The binder covered a surface of a CBS domain-containing protein from Megasphaera where an exposed strand edge lies beside a helix rich in basic residues. Hydrophobic side chains sit between strand and helix, and acidic loop residues flank the site.

Target sequence: MDEAELKKQPGTDGTEKKQAPVVPVRDVMYKMFVSVTPDTPVRKLFRLFVKHRLLAVPVVDDEEHLIGIITSADLMYRSSRPHIPRALPIIGSKIMTSRINKYAKEFRTLMDEPCEKLMTRDVVITTPDTDVEQVAAAMVIEHLKVIPVVVNKRVVGMITRSNVLKQLYKEYNE

Starting sequence of the 68-residue minibinder: EINYKLEIYDDDGKYRYYKLDDDGEVIEVDEDDDDDDYVKIHLLVDDGEAEDFTREEVRAILQRWVDD

Predicted complex (target, then binder):
Amino acid sequence: MDEAELKKQPGTDGTEKKQAPVVPVRDVMYKMFVSVTPDTPVRKLFRLFVKHRLLAVPVVDDEEHLIGIITSADLMYRSSRPHIPRALPIIGSKIMTSRINKYAKEFRTLMDEPCEKLMTRDVVITTPDTDVEQVAAAMVIEHLKVIPVVVNKRVVGMITRSNVLKQLYKEYNE
Amino acid sequence: EINYKLEIYDDDGKYRYYKLDDDGEVIEVDEDDDDDDYVKIHLLVDDGEAEDFTREEVRAILQRWVDD
């Protein structure tokens, strides 16, 4: 394994390597975003996601505190998780077609439910002052595409994998 | 149909709230406006800028979300 070899890299301490300035999340994040309440019907979320091509929408309570997040994947997977076919080798088979039809029926029933039934409650968050490189690491570790930026339990922005990649690329080329 | 309420706020803790009325005109509302069923649009701006938005700037933001 290469752990010891990685620690040997700093053996060039005599090299005058400039540290890149710390880029805080606030300089990279989206500062315009929408939120919904836990009572918002799922059908309204679908309209929002399709109309505005959203990746995620935070759910806030009456005190404007973040209580959950909904991604486009959440709308697809959570509505059908009890009935998602296990790894079938042939898509389009009679068995797969039957399961897809059942999924479509349950999907329409879901449309009237409040979004709190689908939201992810254990939300990974960050802060405006967090180093973007730390967010990049967290996104890899937690397999996340979007993270809410939070101050005092309130969402003040959203940071995406695309934001982070653009910033890292910019720093690499400078 | 989706009804939107715009919240503009800044680092100074200043908040302004807007929506479109039935005629499409911008109206300013209170934080605790009792309307049901809004989607809230958040916009964070720099210090003091929450109070600097003109009616036309607010309309442009709201129309971006309303237009389909």
């Amino acid at each position: 394994m290469d752990e010891a070899e990685l620690k040997k890299q700093p053996g060039t301490d005599g090299t005058e390597k400039k540290q890149a300035p710390v880029v805080p999340v606030r300089d990279v994040m989206y500062k315009m975003f929408v939120s919904v309440t836990p009572d918002t019907p799922v059908r309204k979320l679908f309209r929002l996601f399709v109309k505005h091509r959203l990746l995620a929408v935070p759910v806030v309570d009456d005190e404007e505190h973040l209580i959950g997040i909904i991604t486009s994947a959440d709308l697809m997977y959570r509505s059908s998780r009890p009935h998602i076919p296990r790894a079938l080798p042939i898509i389009g088979s009679k068995i797969m077609t039957s399961r897809i039809n059942k999924y479509a029926k349950e999907f329409r029933t879901l449309m009237d439910e409040p979004c709190e039934k689908l939201m992810t409650r254990d939300v990974v968050i960050t802060t405006p002052d967090t180093d973007v490189e730390q967010v990049a690491a967290a996104m890899v570790i937690e397999h996340l595409k979007v993270i809410p930026v939070v101050v005092n339990k309130r969402v003040v922005g959203m940071i995406t994998r695309s934001n982070v990649l653009k910033q890292l690329y910019k720093e690499y080329n400078e | 149909e989706i009804n939107y309420k715009l919240e503009i706020y800044d680092d100074d803790g200043k908040y302004r709230y807007y929506k479109l009325d039935d005629d499409g005109e911008v109206i300013e509302v209170d934080e605790d406006d009792d309307d049901d069923d809004y989607v809230k649009i958040h916009l964070l701006v720099d210090d003091g800028e929450a109070e600097d938005f003109t009616r036309e700037e607010v309309r442009a933001i709201l129309q971006r979300w309303v237009d389909d």

In the starting complex, the binder's fourth strand paired with the target through backbone hydrogen bonds, from binder K40, H42 and L44 to target S35, F33 and K31, respectively. Binder I41, L43, I61 and W65 gathered around target M32, while binder I2, Y4, D37 and V39 met the target helix. All structures and binding effects described here, however plausible, were computed rather than measured.

## Variant 1: D68R

Predicted binding after D68R was on par with that of the parent sequence, meaning the best design so far, here the starting one. At the binder's C-terminus, D68 had rested against target K51, whereas arginine found no lasting partner. The original contact therefore seemed to contribute little, and D68 was kept.

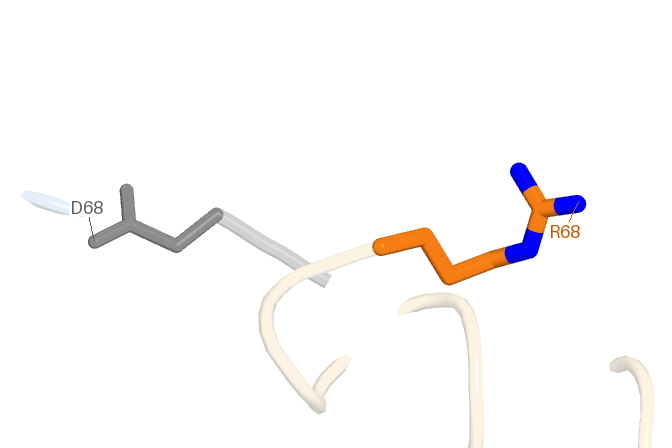
D68R is shown with the old binder laid onto the new pose, the old side chain gray and the new one orange; target residues, blue in close-ups, are too distant to be drawn. Here and below, any dashes link polar atoms that lie close in one sampled model; only those that persist from model to model count as bonds in the text.

## Variant 2: K40Q

With K40Q, predicted affinity improved over the parent sequence. This fourth-strand position kept its backbone hydrogen bond to target S35, while its salt bridge to target E64 became a neutral hydrogen bond. Elsewhere, binder Y4 lost its packing against target L48, and binder W65 its backbone hydrogen bond to target H52. An amide may satisfy E64 at a lower desolvation cost than a charged amine, although the contacts alone did not explain the gain. K40Q was carried forward.

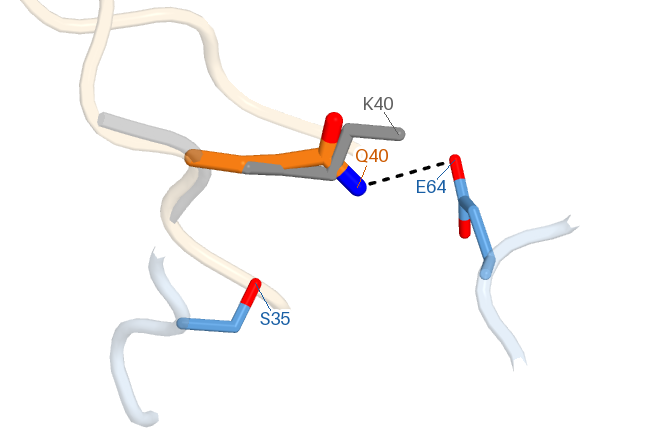
K40Q is shown with target S35 and E64.

## Variant 3: H42N

The net result of H42N was improved binding in the prediction. In the middle of the pairing strand, histidine had lain against target F33, V34 and S35. Asparagine packed against F33 alone, but preserved the strand pairing and the hydrogen bond to S35, and added a hydrogen bond to the F33 backbone.

Binder Y9 and L44 also gained contact with target R154 and V156, respectively, while binder V39 and I41 drew away from target V34, and binder D46 from target K31. A short amide able to bond to the strand edge apparently suited this site better than a broad ring. H42N was carried forward.

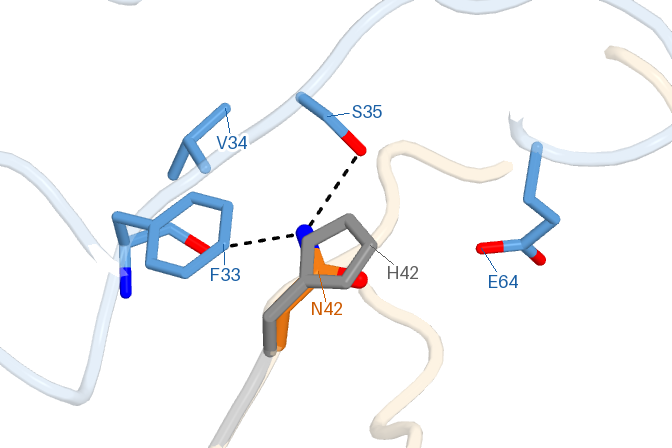
H42N is shown with target F33, V34, S35 and E64.

## Variant 4: E7R/Y9M

Judged against the parent sequence, E7R/Y9M was predicted to confer improved binding. On the binder's first strand, E7 had formed a salt bridge with target R154 but lay close to the like charge of target E64. Arginine reversed this arrangement, packing against E64 and forming a salt bridge with it while sitting near R154. At binder position 9, tyrosine's contact with target R154 gave way to methionine's with target F33, and binder D46 regained its packing against target K31.

Either the new charge pairing or the fit of a flexible nonpolar chain against an aromatic ring could have helped, but neither substitution was tested alone. Both were carried forward.

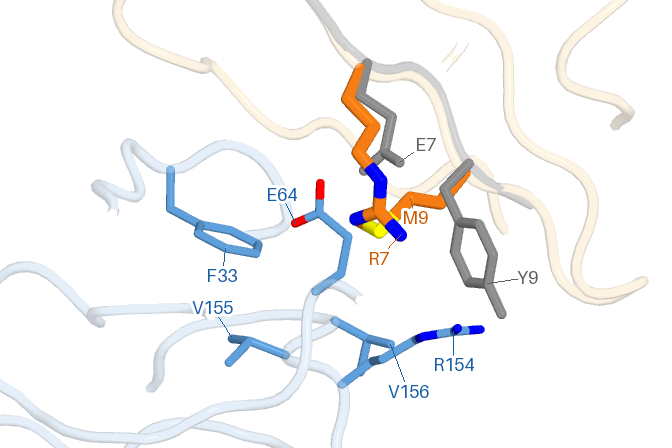
E7R/Y9M is shown with target F33, E64, R154, V155 and V156.

## Variant 5: V66K/D68A

Modelled binding after V66K/D68A was comparable to that of the parent sequence. Position 66, in the binder's helix, reached target K51 through a backbone hydrogen bond, which lysine preserved. Binder D68 by now lay against target H52 and hydrogen-bonded to it, whereas alanine only grazed K51 and H52. Neither original side chain appeared essential, and the pair was not adopted.

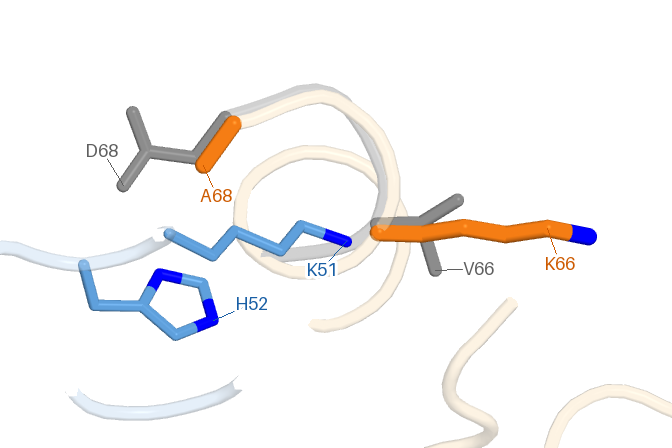
V66K/D68A is shown with target K51 and H52.

## Variant 6: Y17K

With Y17K, the predicted affinity of the parent sequence was retained. On the binder's second strand, tyrosine's hydrogen bond to target E64 was replaced by a salt bridge, while binder D46 lost its packing and salt bridge with target K31. These changes may have cancelled, or another positive charge may have offered little with binder R7 already engaging E64. Y17 was kept.

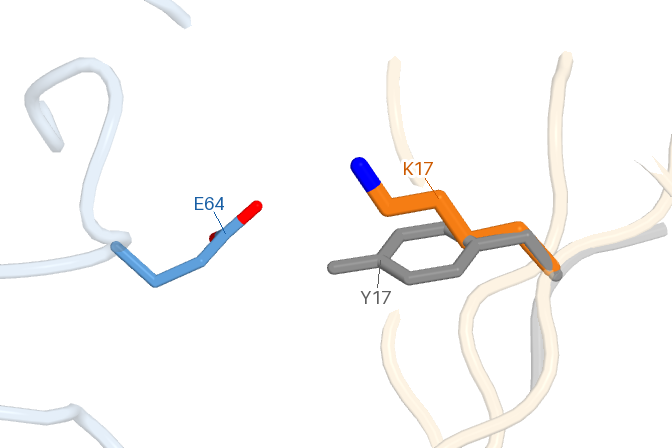
Y17K is shown with target E64.

## Variant 7: D11E

Overall, D11E left computed binding unaffected. Neither aspartate nor the longer glutamate made a persistent target contact from this binder loop, consistent with a conservative change outside the interface. The parent sequence stood.

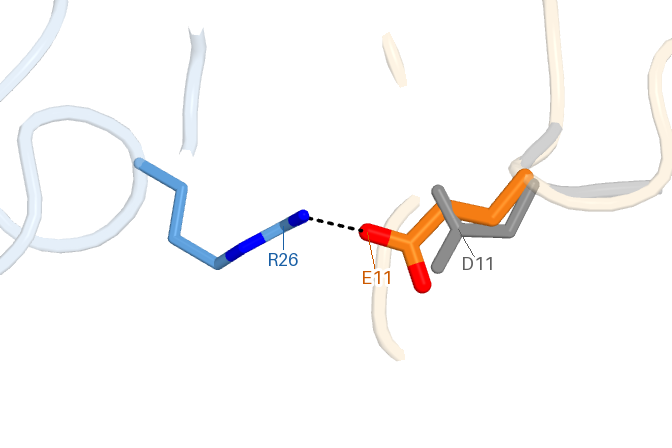
D11E is shown with target R26.

## Variant 8: D68A

Compared with the parent sequence, D68A alone conferred no appreciable change in predicted binding. As in variant 5, the hydrogen bond and packing with target H52 were reduced to a glancing approach to K51 and H52. A bond made by an exposed chain end competes with water, which may explain why it was dispensable. The substitution was not adopted.

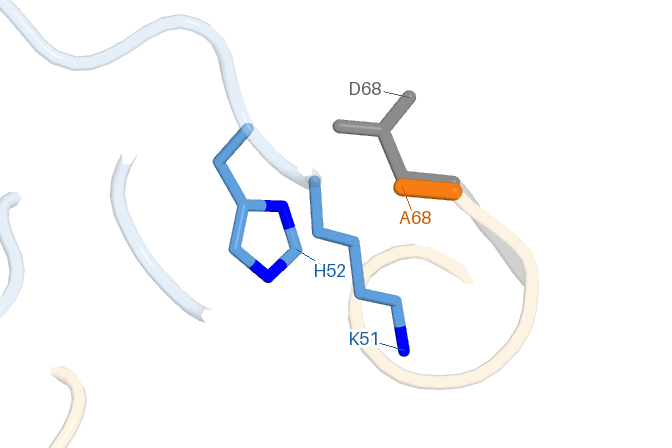
D68A is shown with target K51 and H52.

## Variant 9: D36N/N42L

Predicted binding after D36N/N42L was far worse than that of the parent sequence. In a binder loop, D36N removed a negative charge near target D39 and left only marginal contact with target K44. Leucine at binder position 42 kept the backbone pairing and packing with target F33, but could not reproduce asparagine's hydrogen bonds to the F33 backbone and S35. Binder M9 also lost contact with F33, and binder Y17 its bond to target E64, although binder Q40 gained one to S35.

Because relieving repulsion should ordinarily do no harm, a nonpolar side chain against the polar strand edge was the likelier cause, but the substitutions were not separated. Both were discarded.

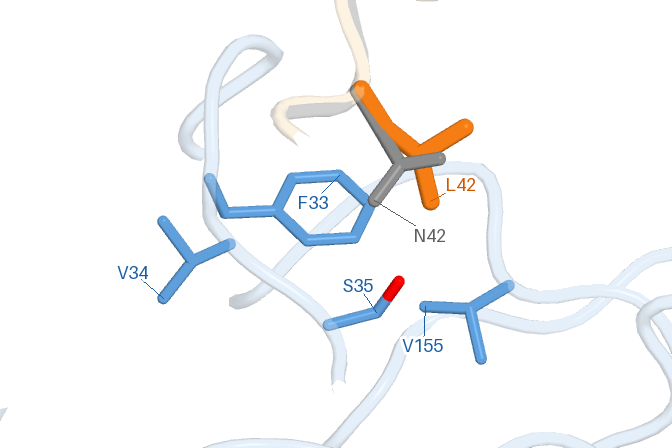
N42L is shown with target F33, V34, S35 and V155.

## Variant 10: L43R

With L43R, predicted affinity diminished relative to the parent sequence. Arginine still reached target M32 from the pairing strand, but nearby binder D46 lost its packing and salt bridge with target K31. A charged group was probably a poor fit for the hydrophobic cluster around M32 and may have disturbed the adjoining loop. L43 was kept.

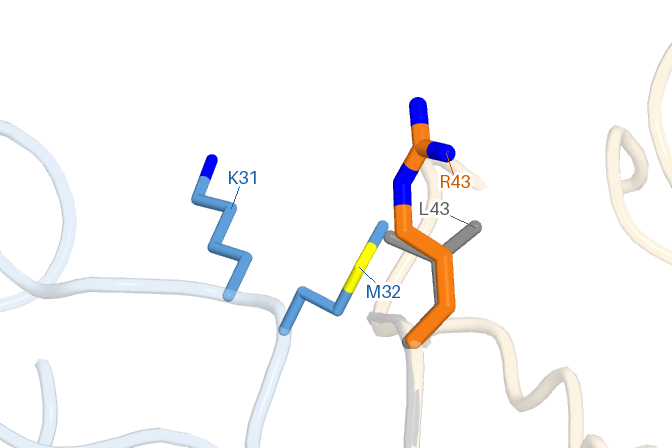
L43R is shown with target K31 and M32.

## Variant 11: E31K

On balance, E31K left modelled binding unaffected. The glutamate in this binder loop had no stable target contact, and lysine only brushed target D62 and E63. Complementary charge seemed to add little at such a loose approach, and the substitution was not adopted.

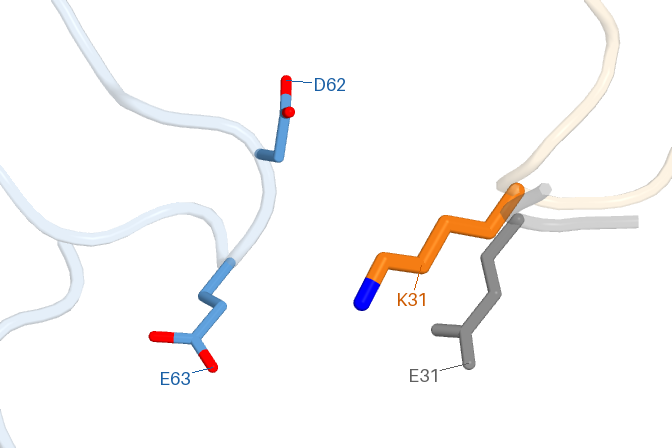
Binder substitution E31K is shown with target D62 and E63.

## Variant 12: D34V

Set against the parent sequence, D34V conferred essentially no change in expected binding. Neither residue engaged the target consistently from this binder loop, so the added hydrophobic surface had no evident partner. Binder I2 lost its contact with target R47 at no apparent cost. The parent sequence was kept.

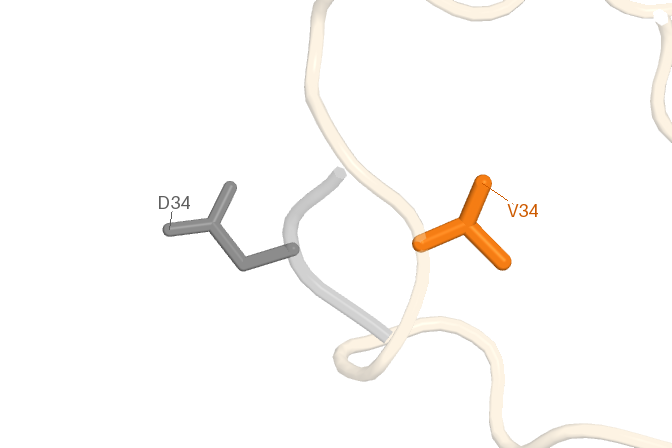
Binder substitution D34V is shown with the old binder laid onto the new pose and no target residue near enough to be drawn.

## Variant 13: I41K

Binding after I41K was predicted to be far worse than that of the parent sequence. Isoleucine had projected from the pairing strand onto target M32, whereas lysine lost that contact and only skimmed target F33 and V34. Target H52 gained packing from binder Y4 and lost its hydrogen bond with binder D68. The large penalty plausibly reflected both the loss of branched hydrophobic packing and the introduction of a charge into a nonpolar cluster. I41 was kept.

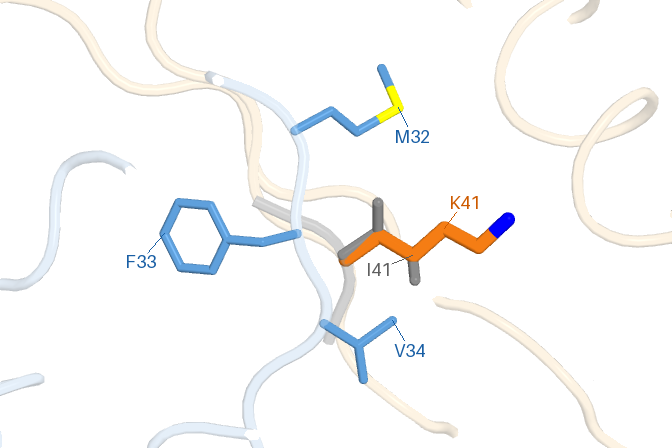
I41K is shown with target M32, F33 and V34.

## Variant 14: N42H

With the reversion N42H, computed affinity fell below that of the parent sequence. Histidine recovered its broader packing across target F33, V34 and S35, and binder V39 again met target V34. However, the additional hydrogen bond to the F33 backbone disappeared, as did the bond from binder Y17 to target E64. Together with variant 3, this suggested that hydrogen-bond geometry mattered more here than contact area. N42 was kept.

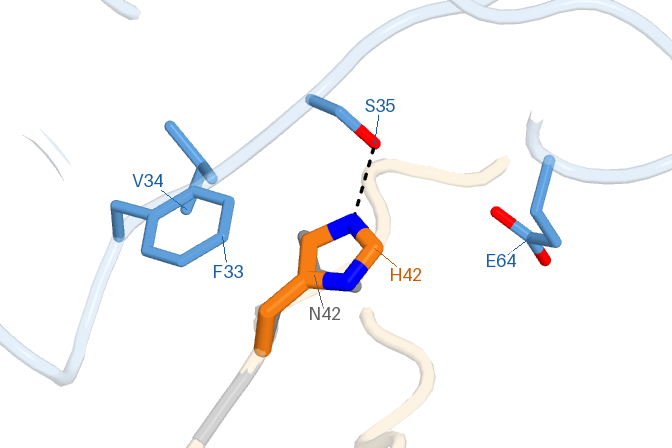
N42H is shown with target F33, V34, S35 and E64.

## Variant 15: Q40M

The net result of Q40M was poorer predicted binding. Methionine maintained the backbone pairing with target S35 but lacked glutamine's hydrogen bond to target E64. Binder V39 gained contact with target V34, and binder Y4 lost a hydrogen bond to target K51. Since glutamine outperformed both lysine and methionine, this position appeared to prefer a neutral hydrogen-bond donor. Q40 was kept.

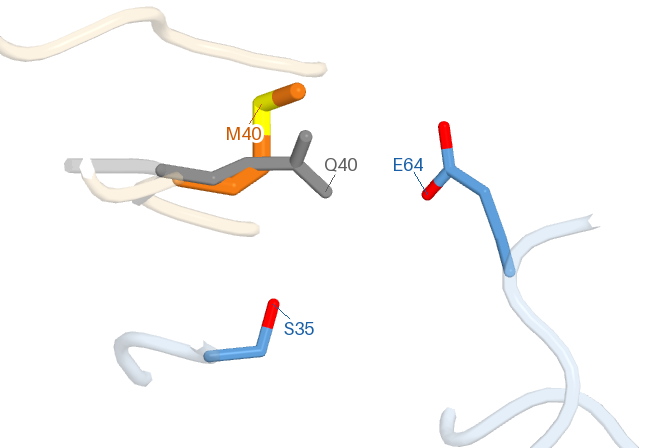
Q40M is shown with target S35 and E64.

## Final design and target preferences

The best design carried E7R/Y9M/K40Q/H42N. It was predicted to bind far better than the starting sequence, and its interface was modelled with confidence.

Final sequence: EINYKLRIMDDDGKYRYYKLDDDGEVIEVDEDDDDDDYVQINLLVDDGEAEDFTREEVRAILQRWVDD

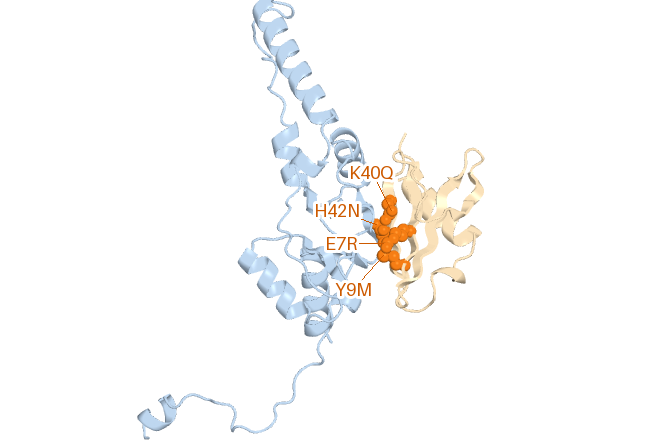
The whole final complex is shown with the target pale blue, the binder pale orange and the side chains that differ from the start as orange spheres.

The predictions favored a binder strand paired with target K31, F33 and S35, with different chemistry on its two faces. On one face, hydrophobic I41 and L43 joined the binder's helical I61 and W65 around target M32. On the other, neutral amides fared best, with binder Q40 bonding to target E64 and binder N42 to target S35 and the F33 backbone. Binder R7 and M9 were favored as a pair, presenting a positive charge to E64 and a nonpolar chain to F33. Binder I2, Y4, D37 and V39 continued to meet the target helix, although they, like L44, I61 and W65, were never varied.

Substitutions at binder positions 11, 17, 31, 34, 66 and 68 brought no predicted benefit. The predictions argued against positive charge at binder position 43 and especially 41, and against exchanging the amides at 40 and 42 for side chains unable to make the same hydrogen bonds.